Student: The target is probable peroxygenase 7 from Arabidopsis thaliana: MSHQTVALASKAKSPKPKRGKLDKEKMTALEKHVSFFDRNKDGTVYPWETYQGFRALGTGRLLAAFVAIFINMGLSKKTRPGKGFSPLFPIDVKNSHLCMHGSDTDVYDDDGRFVESKFEEIFNKHARTHKDALTAEEIQKMLKTNRDPFDITGWLSDYGEWKILHTLAQDKNGLLSEKSVRAIYDGSLFHQLEKKRSSSSSRGKKQKLP

The starting design is a 66-residue minibinder: MTEDEEDELDIQIIFRFFDEFIELPEAELGGNEELARLVRFLRSGRRALRAFARRWRRAARRRRRQ

Predicted starting complex, target first:
């Protein structure tokens, strides 16, 4: 989901890379990230699939519904260049890189591939309390620093996703580790959270929110 | 946590979502009409959410007294 907030700086383009197809061996990190929400693996994420994905992560029903509507309404058009309006607001996974601009960290390049140096910049700029983790306040500052008024829907989608993921993946001290943040960008954190939720009785144990 | 308590937490998070966006300074709007329409839409949505939350909280209090 954070693909919609990838940095505006990627407008300074590198050479044109290959065409992405949605297949298992050639998916970019961004496509892997978005594909978690493609529950039936048809290359398109509908709002009910976004909802199902957030519910699988442990998000409450009202928040999951809100975020699903908001993300799909905000991003559908961006992933469908040259296509008309669709009232179901589908997101085309192979075109998710077209959502990258505005309020982004630049960790995905123009094609949705992971850029290590930009990932490291997140921690160089914002990890002031611990070198290998972000506090809730540091995440908030990062999101506000990256705000681009010309890409508000992207920023809001990233804000929502980051807040949910921090809530679900923070440690007992409220920190989101570098390992967890890295796993956000390739979608592996989503699979970890889903597996943790489905393999335990943690339904009776709630995370404390400030 | 009960289902009502979880829903209340969700509502609070959604309000923070709107608040973070609605507080954009006028200079950041920059005459961008599409952005201005989005901000107006979000302010309207926040008002509707507030009305929903008041009704929901009243209903939740009545359920607890039952």
């Amino acid at each position: 989901m954070s693909h919609q907030t990838v940095a505006l700086a990627s407008k300074a383009k590198s050479p044109k890379p290959k065409r992405g197809k949605l297949d298992k061996e050639k998916m970019t990190a961004l496509e892997k990230h978005v594909s978690f929400f493609d529950r039936n693996k048809d290359g398109t994420v509908y709002p009910w699939e976004t909802y199902q994905g957030f519910r699988a992560l442990g998000t409450g029903r009202l928040l999951a519904a809100f975020v699903a509507i908001f993300i799909n309404m905000g991003l559908s058009k961006k992933t469908r260049p040259g296509k008309g309006f669709s009232p179901l607001f589908p997101i085309d996974v192979k075109n998710s890189h077209l959502c990258m601009h505005g309020s982004d960290t630049d960790v995905y390049d123009d094609d949705g591939r992971f850029v290590e140096s930009k990932f490291e910049e997140i921690f160089n700029k914002h990890a002031r309390t611990h070198k290998d983790a972000l506090t809730a306040e540091e995440i908030q500052k990062m999101l506000k620093t990256n705000r681009d008024p010309f890409d508000i829907t992207g920023w809001l989608s990233d804000y929502g996703e980051w807040k949910i993921l921090h809530t679900l993946a923070q440690d007992k001290n409220g920190l989101l580790s570098e390992k967890s943040v890295r796993a956000i960008y390739d979608g592996s954190l989503f699979h970890q959270l889903e597996k943790k939720r489905s393999s335990s009785s943690s339904r009776g144990k709630k995370q404390k929110l400030p | 946590m009960t289902e009502d308590e979880e829903d209340e937490l969700d509502i609070q998070i959604i309000f923070r979502f709107f608040d973070e966006f609605i507080e954009l300074p006028e200079a950041e709007l920059g005459g961008n009409e599409e952005l201005a329409r989005l901000v107006r839409f979000l302010r309207s949505g926040r008002r509707a959410l507030r009305a929903f939350a008041r009704r929901w909280r009243r209903a939740a209090r009545r359920r607890r007294r039952q």

How does it sit on the target?

Tutor: The structures and all changes in binding here are computed, not measured. The binder's first helix makes most of the contacts. Its acidic opening stretch meets target residues Gly60 to Leu63. Farther along, binder Ile14, Phe17 and Phe18 rest against target Phe66, while binder Glu20 and Phe21 reach the region from target Gln140 to Tyr159. Leucines on the second helix touch target Ile152 and Phe70.

Student: Binder Glu28 grazes target Arg147 and Pro149. Is binding better after Glu28Ala, or not?

Tutor: Not better; it's predicted to be unchanged. Alanine brushes target Arg147 and Ile152, and the pose shifts. The glutamate probably contributes little here. The starting design remains our template, the best so far.

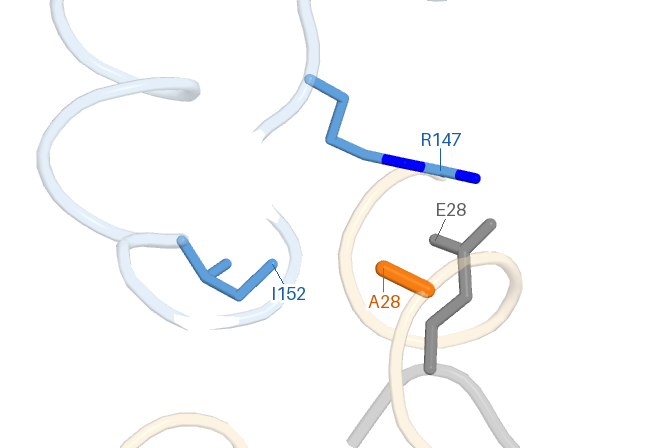
Glu28Ala near target Arg147 and Ile152, with the old binder overlaid on the new pose, the old side chain gray, the new one orange and target residues blue. Each close-up shows one of several predicted models, with close polar atoms joined by dashes; only those that persist from model to model count as bonds in the text.

Student: Binder Glu20 has a hydrogen bond to target Gln140, a salt bridge to Lys144 and contact with Tyr159. How would Glu20Val change engagement?

Tutor: It leaves predicted engagement about the same, so the template stays. Valine lies against target Trp155 and Tyr159, and that nonpolar contact may offset the lost polar bonds.

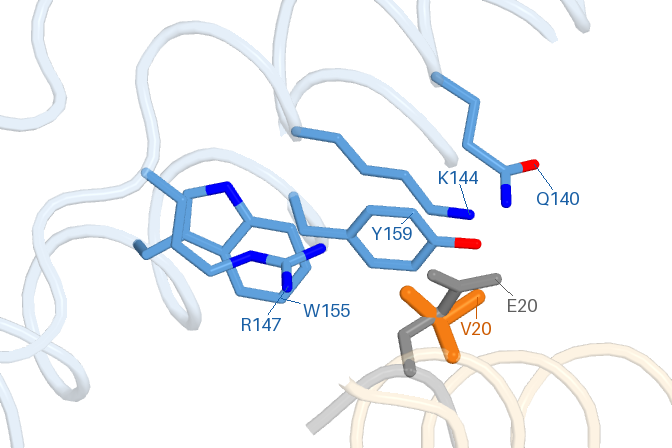
Glu20Val with target Gln140, Lys144, Arg147, Trp155 and Tyr159.

Student: Binder Glu3 rests on target Arg61 and forms a salt bridge with it. Does Glu3Trp reduce affinity?

Tutor: No, predicted affinity seems steady. Tryptophan touches Arg61 without pairing charges. The pose shifts, and binder Glu20 trades its polar partners for target Tyr159 and Lys163, which may compensate. The variant isn't kept.

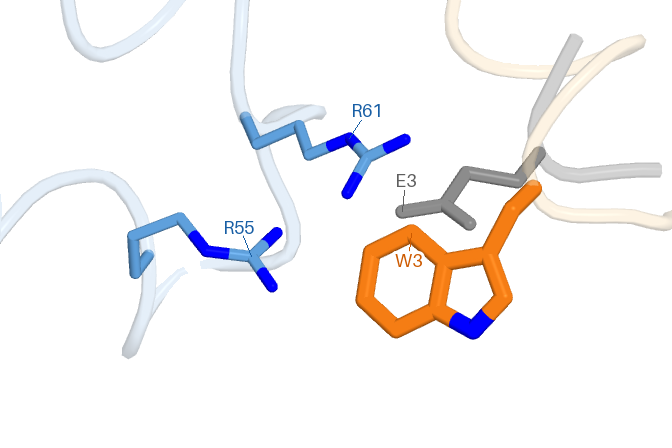
Glu3Trp with target Arg55 and Arg61.

Student: Binder Asp10 nestles against target Gly60, Leu62 and Leu63, hydrogen-bonding to the backbone of Arg61, Leu62 and Leu63. If the template acquires Asp10Glu, which way would binding move?

Tutor: Probably nowhere; the prediction stays flat. Glutamate bonds to the backbone of target Gly60, Leu62 and Leu63, so a longer acid can apparently do the same job. The template keeps aspartate.

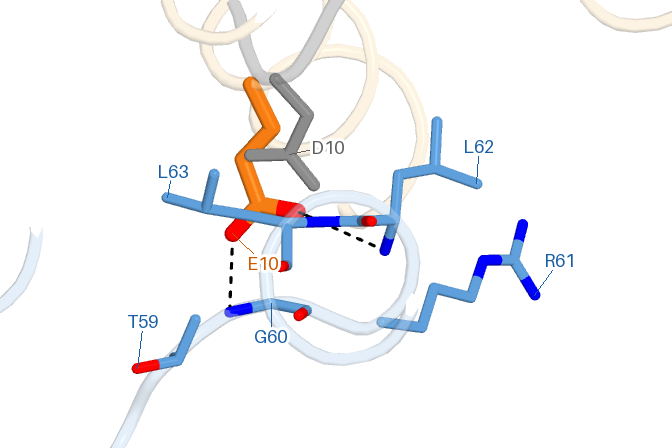
Asp10Glu with target Thr59 through Leu63.

Student: Binder Phe21 contacts target Ile152, Trp155 and Leu156. Is binding better after Phe21Asn?

Tutor: Better, yes, as predicted, and this variant becomes the template. Asparagine still touches Trp155 and Leu156 but leaves Ile152. Binder Phe52 now reaches target Leu62, and binder Glu20 gains a hydrogen bond to target Tyr159 while losing its bridge to Lys144. The bulky ring may have hindered the binder's seating, though the contacts don't clearly explain the gain.

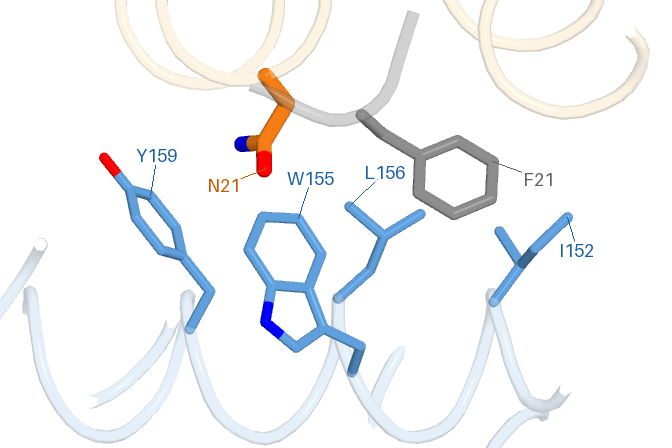
Phe21Asn with target Ile152, Trp155, Leu156 and Tyr159.

Student: Binder Asp7 forms a salt bridge with target Arg61 and touches Leu62. What would Asp7Tyr do to engagement?

Tutor: It greatly weakens predicted engagement and is dropped. Tyrosine retains the Leu62 contact, but neither it nor binder Glu3 bridges to Arg61, and binder Ile11 and Phe52 come off Leu62. Binder Glu6 picks up a bridge to Arg61 without rescuing the variant, suggesting that the placement of the charge matters.

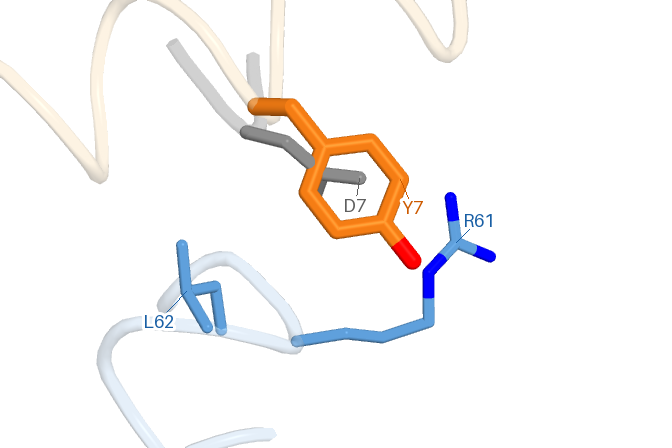
Asp7Tyr with target Arg61 and Leu62.

Student: On the second helix, binder Glu34 skims target Pro149, Phe150 and Ile152. Does Glu34Ala lower affinity?

Tutor: No, computed affinity seems to hold. Alanine still lightly touches Pro149 and Ile152, so this position looks peripheral. The template is unchanged.

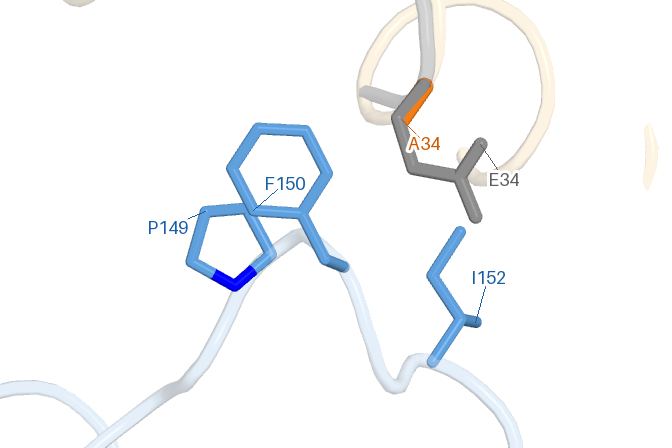
Glu34Ala with target Pro149, Phe150 and Ile152.

Student: Binder Glu3 still lies against target Arg61, paired with its charge. Suppose the template, now carrying Asn21, acquires Glu3Trp. Which direction would binding move?

Tutor: Downward, most likely, and the predicted drop is large. The variant is discarded, and its placement is too uncertain to describe contacts. Since the same substitution is tolerated alongside Phe21, the cost of replacing Glu3 seems to depend on the rest of the binder.

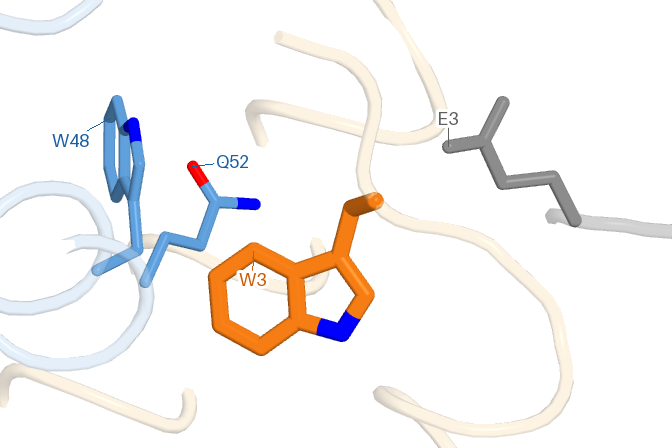
Glu3Trp with target Trp48 and Gln52, the old binder overlaid on the new pose.

Student: Binder Pro25 has no consistent contact with the target. Is binding better after Pro25His, or not?

Tutor: Yes, predicted binding is better, and His25 joins Asn21 in the template. Histidine settles against target Trp155. The gain may come from contact between their rings, or from removing a proline, which tends to disturb a helix.

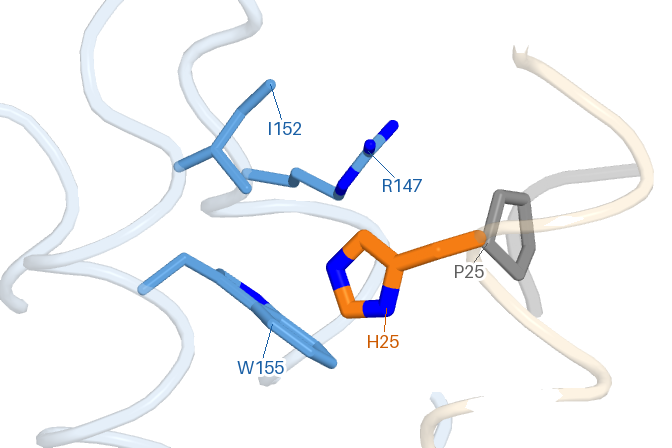
Pro25His with target Arg147, Ile152 and Trp155.

Student: Binder Asp10 still touches target Gly60, Leu62 and Leu63 and bonds to the backbone there. How would Asp10Ala change engagement?

Tutor: It sharply weakens modelled engagement, so aspartate stays. Alanine touches both leucines, but its methyl group cannot hydrogen-bond. Elsewhere, the losses include binder Ile14's contact with target Leu63 and binder Glu20's bridge to target Lys163. Given that glutamate is tolerated in the starting design, the backbone bonds are probably what counts.

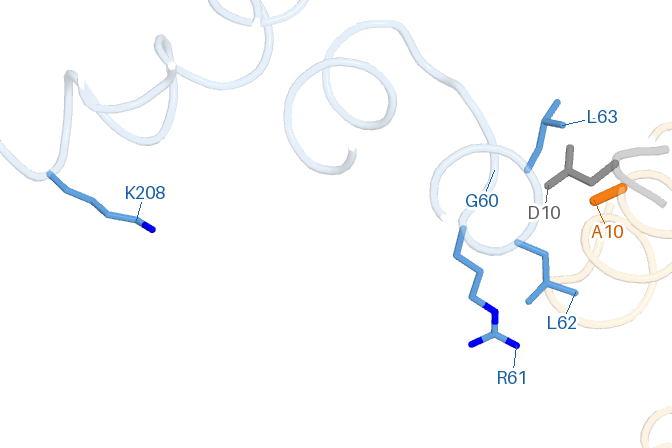
Asp10Ala with target Gly60 through Leu63 and Lys208.

Student: At that same backbone-bonding position, does Asp10Trp reduce affinity?

Tutor: Yes, predicted affinity seems to fall steeply, and the template stands. No reliable bound arrangement emerges. Tryptophan cannot accept hydrogen bonds as a carboxylate does, and it may also be too large for the site.

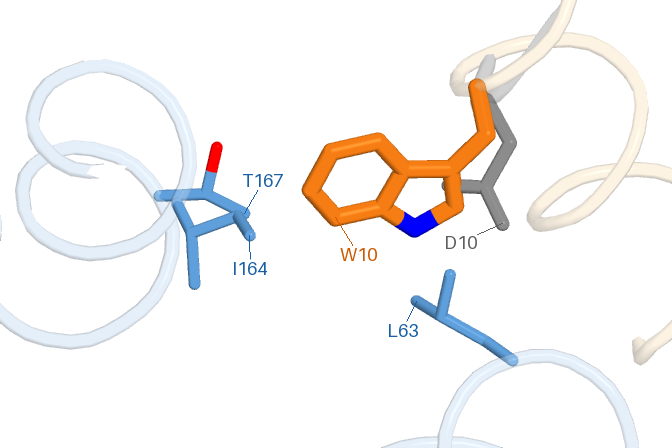
Asp10Trp with target Leu63, Ile164 and Thr167, the old binder overlaid on the new pose.

Student: Binder Ile13 leans on target Leu63. If the template takes on Ile13Leu, where would binding go?

Tutor: Probably nowhere; it's computed to stay level. Leucine only grazes Leu63, while binder His25 gains a hydrogen bond to target Trp155. Either the changes balance or close contact here matters little. Isoleucine is retained.

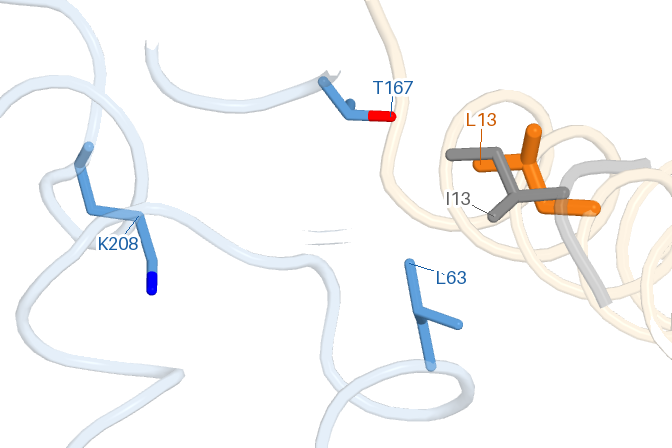
Ile13Leu with target Leu63, Thr167 and Lys208.

Student: Binder Glu6 touches target Gly60. Is binding better after Glu6Asp?

Tutor: Not better; the prediction is about the same. The shorter acid makes no lasting contact with the target, which suggests that touching Gly60 from here is worth little. The substitution isn't carried forward.

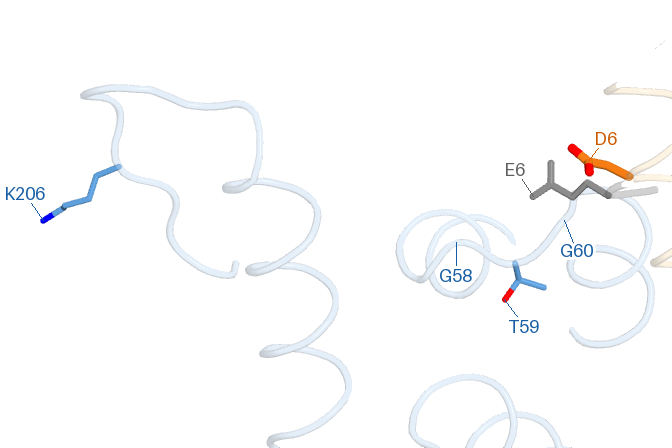
Glu6Asp with target Gly58, Thr59, Gly60 and Lys206.

Student: In this template, binder Glu20 rests on target Tyr159, hydrogen-bonds to it and forms a salt bridge with Lys163. How would Glu20Tyr change engagement?

Tutor: It slightly strengthens predicted engagement, and the variant becomes the template. Tyrosine gives up those polar bonds and lies against target Gln140 and Tyr159, while binder His25 gains contact with target Ile152. As with valine, close packing seems able to stand in for charge, and the broad ring may fit a little better.

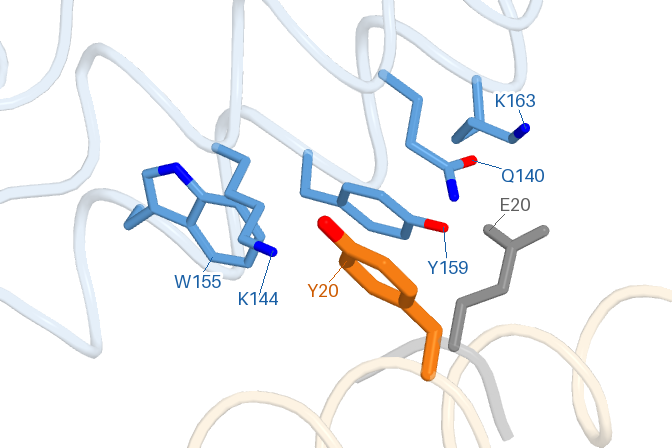
Glu20Tyr with target Gln140, Lys144, Trp155, Tyr159 and Lys163.

Student: Which design comes out best overall?

Tutor: The one combining Phe21Asn, Pro25His and Glu20Tyr, which is predicted to bind far better than the starting design and has a confidently modelled interface. Its sequence is: MTEDEEDELDIQIIFRFFDYNIELHEAELGGNEELARLVRFLRSGRRALRAFARRWRRAARRRRRQ

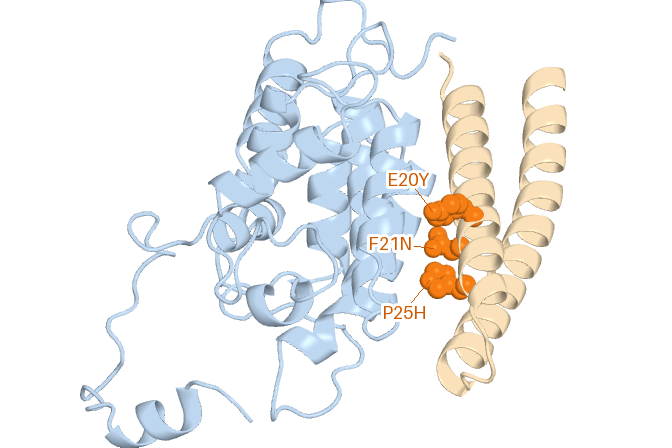
The final complex, with the target pale blue, the binder pale orange and side chains that differ from the start as orange spheres.

Student: So what does this target want from a binder?

Tutor: The predictions favor acids facing target Gly60 to Leu63: a carboxylate at binder position 10 to hold the backbone, with Asp7 and Glu3 pairing with target Arg61. They argue against alanine or tryptophan at 10, tyrosine at 7 and, once Asn21 is present, tryptophan at 3.

In the middle, binder Ile11, Ile14, Phe17 and Phe18 cover the hydrophobic surface around target Leu62, Leu63 and Phe66, though no substitution tests them. The changes tried at binder positions 6, 13, 28 and 34 make little predicted difference.

Toward target Trp155, Leu156 and Tyr159, the predictions favor the smaller asparagine over phenylalanine at binder position 21, histidine over proline at 25 and, slightly, tyrosine over glutamate at 20. Overall, they favor adjusting the fit at this end of the helix while preserving the acidic anchors at the other.